# A nanobody against bacterial methyltransferase type 11

Target sequence: MNNLPLLDNNWNTDLYEDKHAFVWQYGENLLKVLNPKLGESILDLGCGTGQLTEKIAQAGAEVTGIDRASSMIETARQNYPHLRFDVADARDFQVLKPLDAVFSNAVLHWIKEADAAIASIHQALKPGGRFVAEFGGKGNIQAIVTALYSALEAIAISPQALNPWYFPSIGEYATLLEQQGFDVTYATLFARPTPLTEGEAGMANWLEMFADVFLAGLSADQKIQIIRTVEEHLLPTLYQQGNWTADYRRIRIVAIKL

Starting nanobody, numbered sequentially rather than by an antibody scheme: QVQLVESGGGVVQPGRSLRLSCAASGFLFIFATMGWYRQAPGKQRELVASITGRSGTTNYADSVKGRFTISRDNSKNTMYLQMNSLKPEDTAVYYCARRGPAGFDGGPAKIYWGQGTQVTVSS

Predicted complex (target, then binder):
């Protein structure tokens, strides 16, 4: 009960519809590329709270969702008790039987060991099985990263070793896939600027949640000052009419196991 | 690590006042949008009031406008709800909440909840 979605009468309705529209519209486009068929065995890699896993199941697929975060899996099981969810690591997972497809949305940019993740995916698939993914690619959140780096460097912190993200180019990622026995049949890299929730607080919330590794060694006062400096740098380009925008850029791929 | 601890609930007669407090820790309170929610028996949890961190912009449910006041003290990491002219319809468990960000790609925002404090308005 305590993990319910936002529930305010007016604000939750508007926010839920806006966020739900972005989330399911983005996920729906990738699901069209996946094109799940009745009876297919499919893995949802990085399933989060299970919304896309449920949509895959609705097409008649035998789907399992996995996520590294036990809290996400607990929520997914609550949301969709009829579906299978397991806690597992994308870098080192095994399946009981070979899969027709592996689907991954908005997860792989957290995994710097891309070769380990690709190897696990390859091992999980049938020959001729498909890997369909979309995640942060080259140039993703570049304005935010540049501002964050500048603010940290100004207090003598070298931020490069702290960066937790993997944002490959098409050429980089396709090469890794081909080296591991995939035929890459589709790849694109595109901008997806995304409005943040919570109005004026949007960028600060984003930084505290997703850039925490950069801030973890700082005092509370230092964190506040870094966040304010980042906002000052981004204000002319990412803030309009009371709302922040994240400058997301995505890579989307389809690869077939040879 | 987010902790939200409510206090100040109790039993009061109609027309009287209560002041709720929420002590917050585990996040940068000064930036956070905070809110009070309530849940009456058999009803869904509803937003009562919210307050933004930077500008202090407030929002109120229609049922409490003019009677309730949300405020915050950033130096104490504490949010308040002053509830005046209480009615039996205000009887509920009141929850302090912090609104987290959307997911990295725009997924649903997580709300962090306190344990709740009971408010009962009855003769």

All structures and binding outcomes here are computed predictions, not measurements.

## The CDR1 and CDR3 loops

Q: In trial 1, does T33E/G107E give stronger binding than the starting design?

A: No, predicted binding weakens, so the start remains the working design. T33 in CDR1 grazes target E198 and A201, and G107 in CDR3 grazes target V23. The variant cannot be placed reliably, so repulsion between E33 and target E198 is only a possibility.

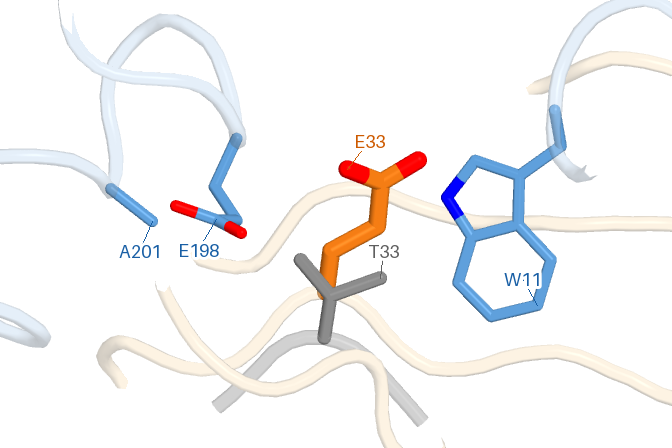
T33E with target W11, E198 and A201, with the old side chain gray, the new one orange and target residues blue. In every panel, a dashed line is a polar contact in that particular model; only those that persist from model to model count as bonds in the text.

Q: In trial 2, does F31A/R99E make the nanobody a weaker binder?

A: Yes, it is predicted to be far weaker. F31 in CDR1 rests against the target's helical residues A204, I224, I227 and R228, and R99 in CDR3 against target E198. The new geometry is uncertain, but the swaps plausibly remove hydrophobic bulk and bring like charges together.

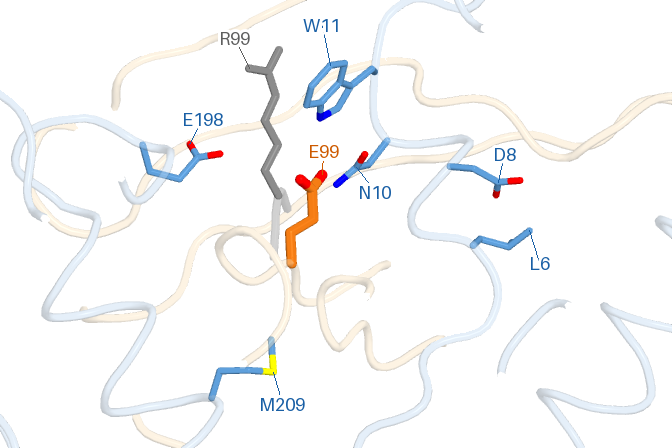
R99E with target D8, W11, E198 and M209.

Q: What would you expect from F27Y/L28K in trial 3?

A: Expect weaker binding. In CDR1, Y27 gains contact with target E208 and D212. K28 makes a backbone hydrogen bond to target K223 but gives up leucine's packing against E208, A220 and K223, a loss that may outweigh the gain.

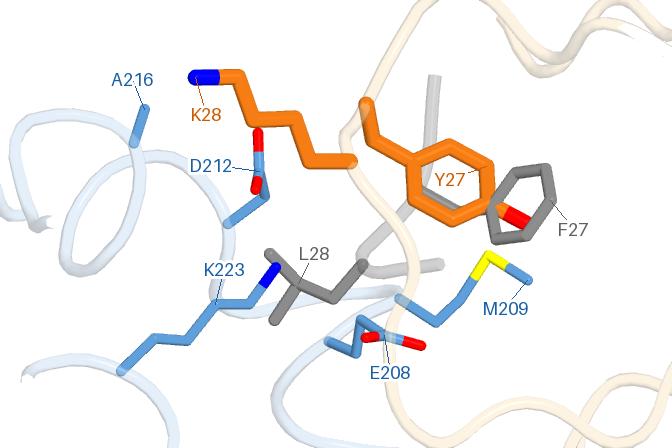
F27Y/L28K with target E208, D212 and K223, the old binder overlaid on the new pose.

## Around target Y248 and R250

Q: In trial 4, is F104G/G106D a weaker or stronger partner for the target?

A: Weaker, as modelled. F104 in CDR3 nestles among target H109, W110, W165, W206, F210 and Y248, an aromatic pocket that glycine cannot fill. D106 gains a hydrogen bond to target Y248 and a salt bridge to R250, apparently too little compensation.

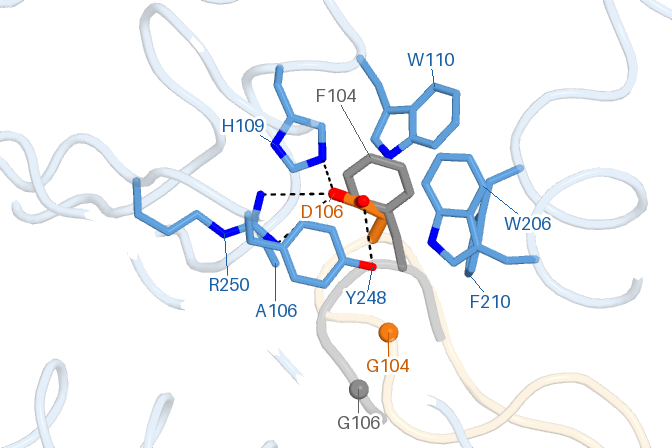
F104G/G106D with target W110, F210, Y248 and R250.

Q: In trial 5, does F27M/D105E strengthen binding?

A: Yes, predicted binding is stronger, and this becomes the working design. D105 in CDR3 lies against target A106, whereas the longer E105 reaches a salt bridge with target R250 and bonds to Y248 through its backbone. Position 27 skims target E208 either way, so E105 is the likelier contributor, though neither swap is tested alone.

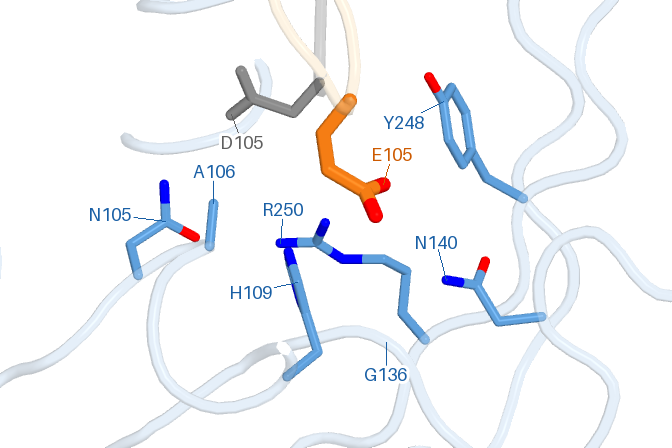
D105E with target A106, Y248 and R250.

## Contacts across the three loops

Q: In trial 6, does I30S/T57S weaken binding?

A: Yes, in the prediction. I30 in CDR1 leans on target I224, which the small, polar serine hardly reaches. Position 57 in CDR2 has no lasting contact before or after, so lost hydrophobic packing is a plausible cause.

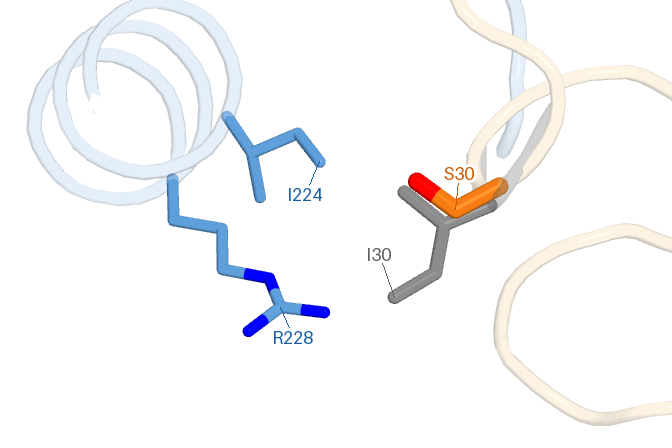
I30S with target I224 and R228.

Q: What would you expect from M27F/G107E in trial 7?

A: Expect weaker binding. Position 27 still skims target E208, while E107 loses glycine's light contact with target K19 and V23. The binder shifts and its R99 backbone loses a hydrogen bond to target N205, but the local contacts explain little.

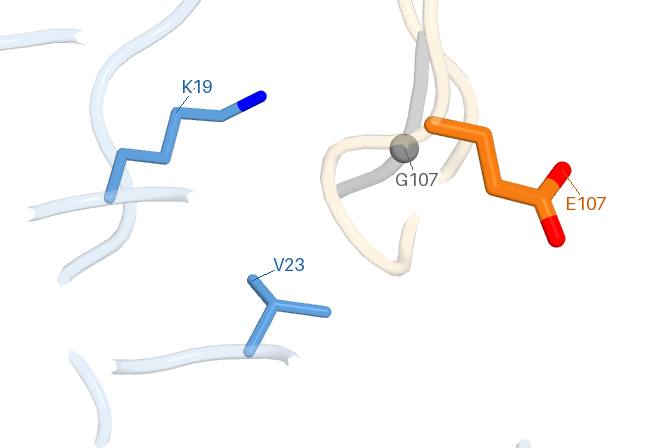
G107E with target K19 and V23.

Q: In trial 8, is E105H/I111V a weaker or stronger partner?

A: Apparently neither: predicted binding is similar, and the working design stays. In CDR3, H105 leaves target Y248 and R250 and merely brushes A106, while V111 loses isoleucine's contact with target Y16. The contacts do not explain why these losses cost so little.

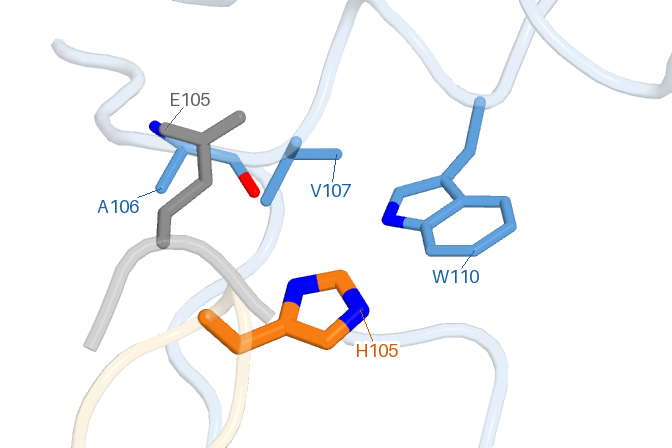
E105H with target A106, V107 and W110, the old binder overlaid on the new pose.

## The target's T197–A201 loop and nearby helices

Q: In trial 9, does R54Y/P101Q give stronger binding than the working design?

A: Yes, predicted binding strengthens, and both swaps are kept. In CDR2, Y54 trades arginine's salt bridge with target E231 for a hydrogen bond and lies against target E200, A201, R228 and E231. In CDR3, Q101 hydrogen-bonds to the backbone and side chain of target T197, which proline's ring cannot do. Either swap may help. As the binder resettles, its T33 bonds to target E198, and its E105 now rests on target A106.

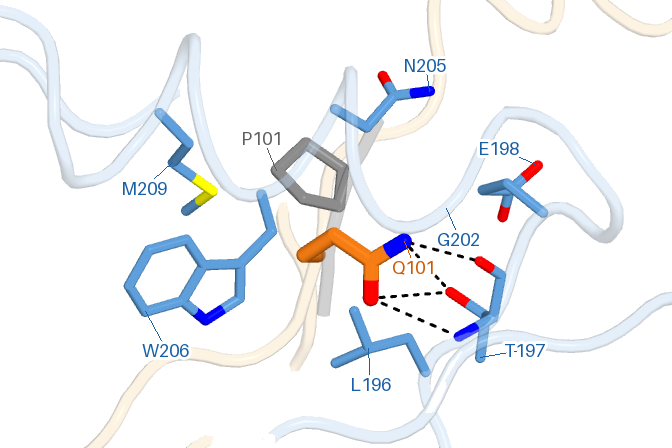
P101Q with target T197, N205 and W206.

Q: In trial 10, does F31L/E105T make a weaker binder?

A: Yes, computed binding is weaker. L31 keeps the packing against target A204, I224 and I227 but loses a backbone hydrogen bond to N205. Position 105 moves from target A106 to W110 and F210. The binder's T33, R98 and F104 also lose hydrogen bonds while others form, so the cause is hard to locate.

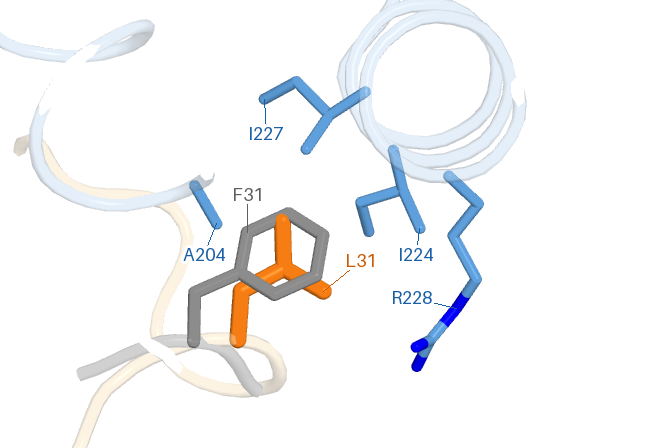
F31L with target A204, I224 and I227.

## CDR3 and the target's N-terminal region

Q: What would you expect from G107A/P108L in trial 11?

A: Expect roughly unchanged binding, so neither swap is kept. A107 grazes target H20 instead of V23 and W24, and L108 exchanges proline's contact with target W24 for Y16. One aromatic partner may be as good as the other.

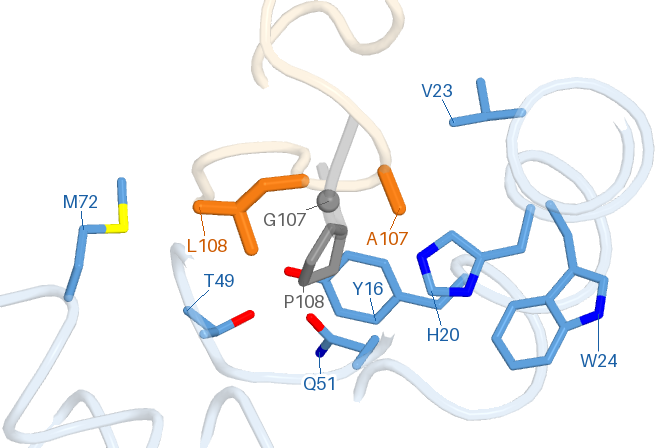
G107A/P108L with target Y16, H20, V23 and W24.

Q: In trial 12, is T33D/P108R a weaker or stronger partner?

A: Far weaker, by prediction. D33 replaces threonine's hydrogen bond to target E198 with a nearby negative charge, and the binder's R99 loses its salt bridge to that glutamate. R108 leaves target W24 for W11, M72 and a salt bridge with D67. Both charge repulsion and a displaced CDR3 could contribute.

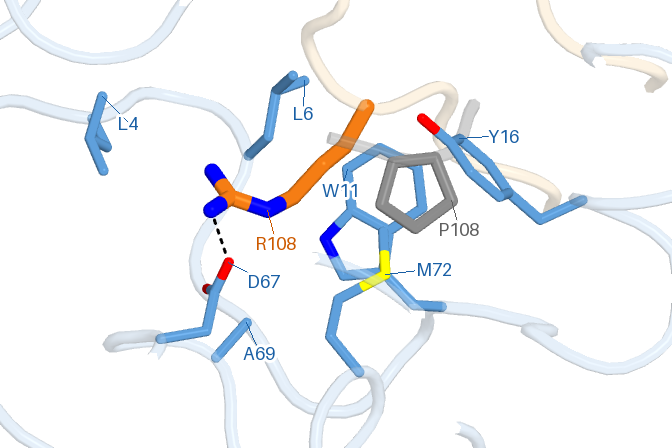
P108R with target W11, D67 and M72, the old binder overlaid on the new pose.

Q: In trial 13, does Y54R/P108V bring stronger binding?

A: No, modelled binding weakens. R54 regains its salt bridge with target E231 but lacks tyrosine's broad packing, and V108 loses contact with target W24. Together with trial 9, this suggests that tyrosine suits position 54 better, although V108 may share the blame.

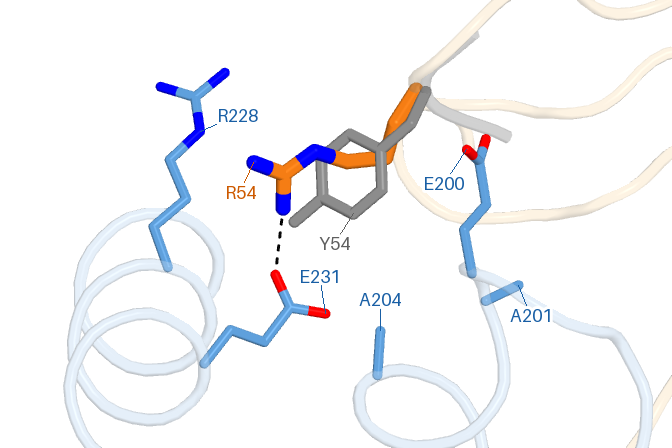
Y54R with target E200, A201, R228 and E231.

Q: In trial 14, does P108I/K110L weaken binding?

A: No, predicted binding is about the same, and the working design stands. I108 moves from target W24 to L7, Y16 and Q51, while L110 keeps lysine's contact with target M72 and adds P5. Extra hydrophobic contact here seems to bring little.

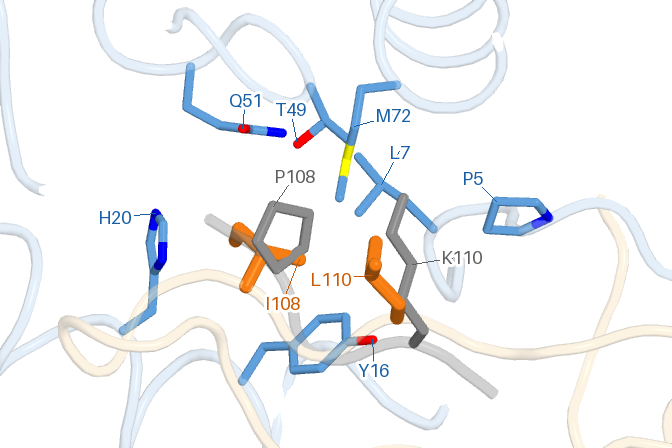
P108I/K110L with target P5, L7, Y16, Q51 and M72.

## The helices facing CDR1 and the aromatic pocket's rim

Q: What would you expect from L28V/Y54F in trial 15?

A: Expect far weaker binding. V28 keeps its backbone bond to target E208 but touches I224 in place of A220. Lacking the hydroxyl, F54 cannot hydrogen-bond to target E231 and retains only its packing against A201. The hydroxyl may hold the ring in place, though its effect is not isolated.

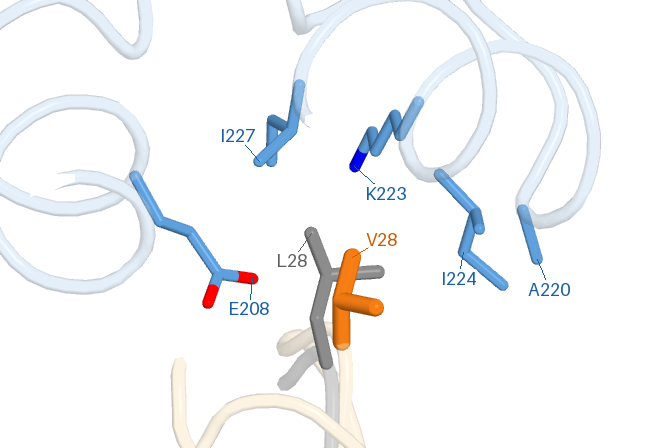
L28V with target E208, A220, K223 and I224.

Q: In trial 16, is F31I/E105H a weaker or stronger partner?

A: Stronger, as predicted, and both swaps join the working design. I31 keeps target A204 and the backbone bond to N205, while turning from I224 and I227 toward N205 and E208. H105 leaves target A106 to lie against H109, Y248 and R250, hydrogen-bonding to N140, R250 and, through its backbone, Y248. Histidine makes none of these contacts in trial 8, so its fit probably depends on the surrounding swaps.

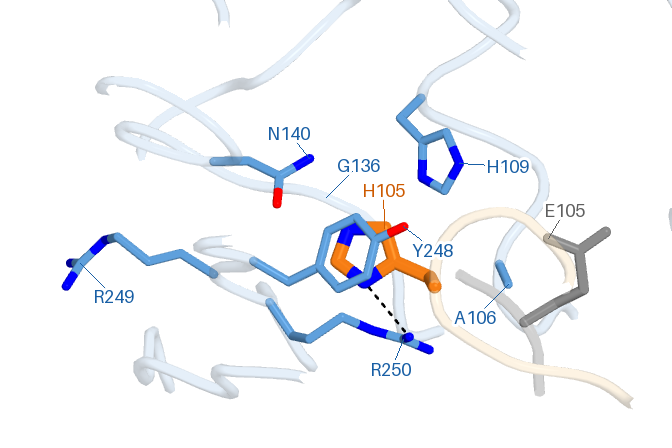
E105H with target H109, N140, Y248 and R250, the old binder overlaid on the new pose.

## The whole interface

The best design carries F27M/F31I/R54Y/P101Q/D105H and is predicted to bind far better than the start.

Final sequence: QVQLVESGGGVVQPGRSLRLSCAASGMLFIIATMGWYRQAPGKQRELVASITGYSGTTNYADSVKGRFTISRDNSKNTMYLQMNSLKPEDTAVYYCARRGQAGFHGGPAKIYWGQGTQVTVSS

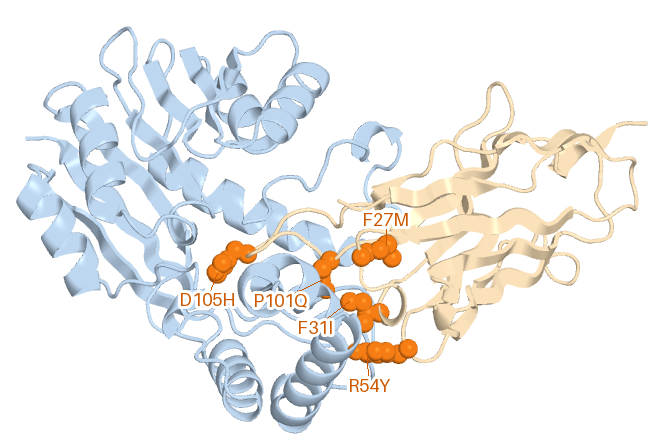
The final complex, with the target pale blue, the binder pale orange and side chains that differ from the start as orange spheres.

Because every trial pairs two swaps, preferences at single positions are inferences. In CDR3, the predictions favor an aromatic F104 in the target's aromatic pocket, flanked by hydrogen-bonding side chains: Q101 for target T197, and H105 for target N140 and R250. The binder's R98 and R99 supply positive charge for target E208 and E198.

Along the target's helices, they favor hydrophobic L28, I30 and I31 in CDR1, where shape seems to matter too. In CDR2 they favor Y54, with a ring for packing and a hydroxyl for target E231.

They disfavor designs that put acids at binder positions 33 or 99, beside target E198, or glutamate at 107, and those that shrink 30, 31 or 104 to a small side chain. Added hydrophobic bulk at 108 and 110 brings no predicted gain.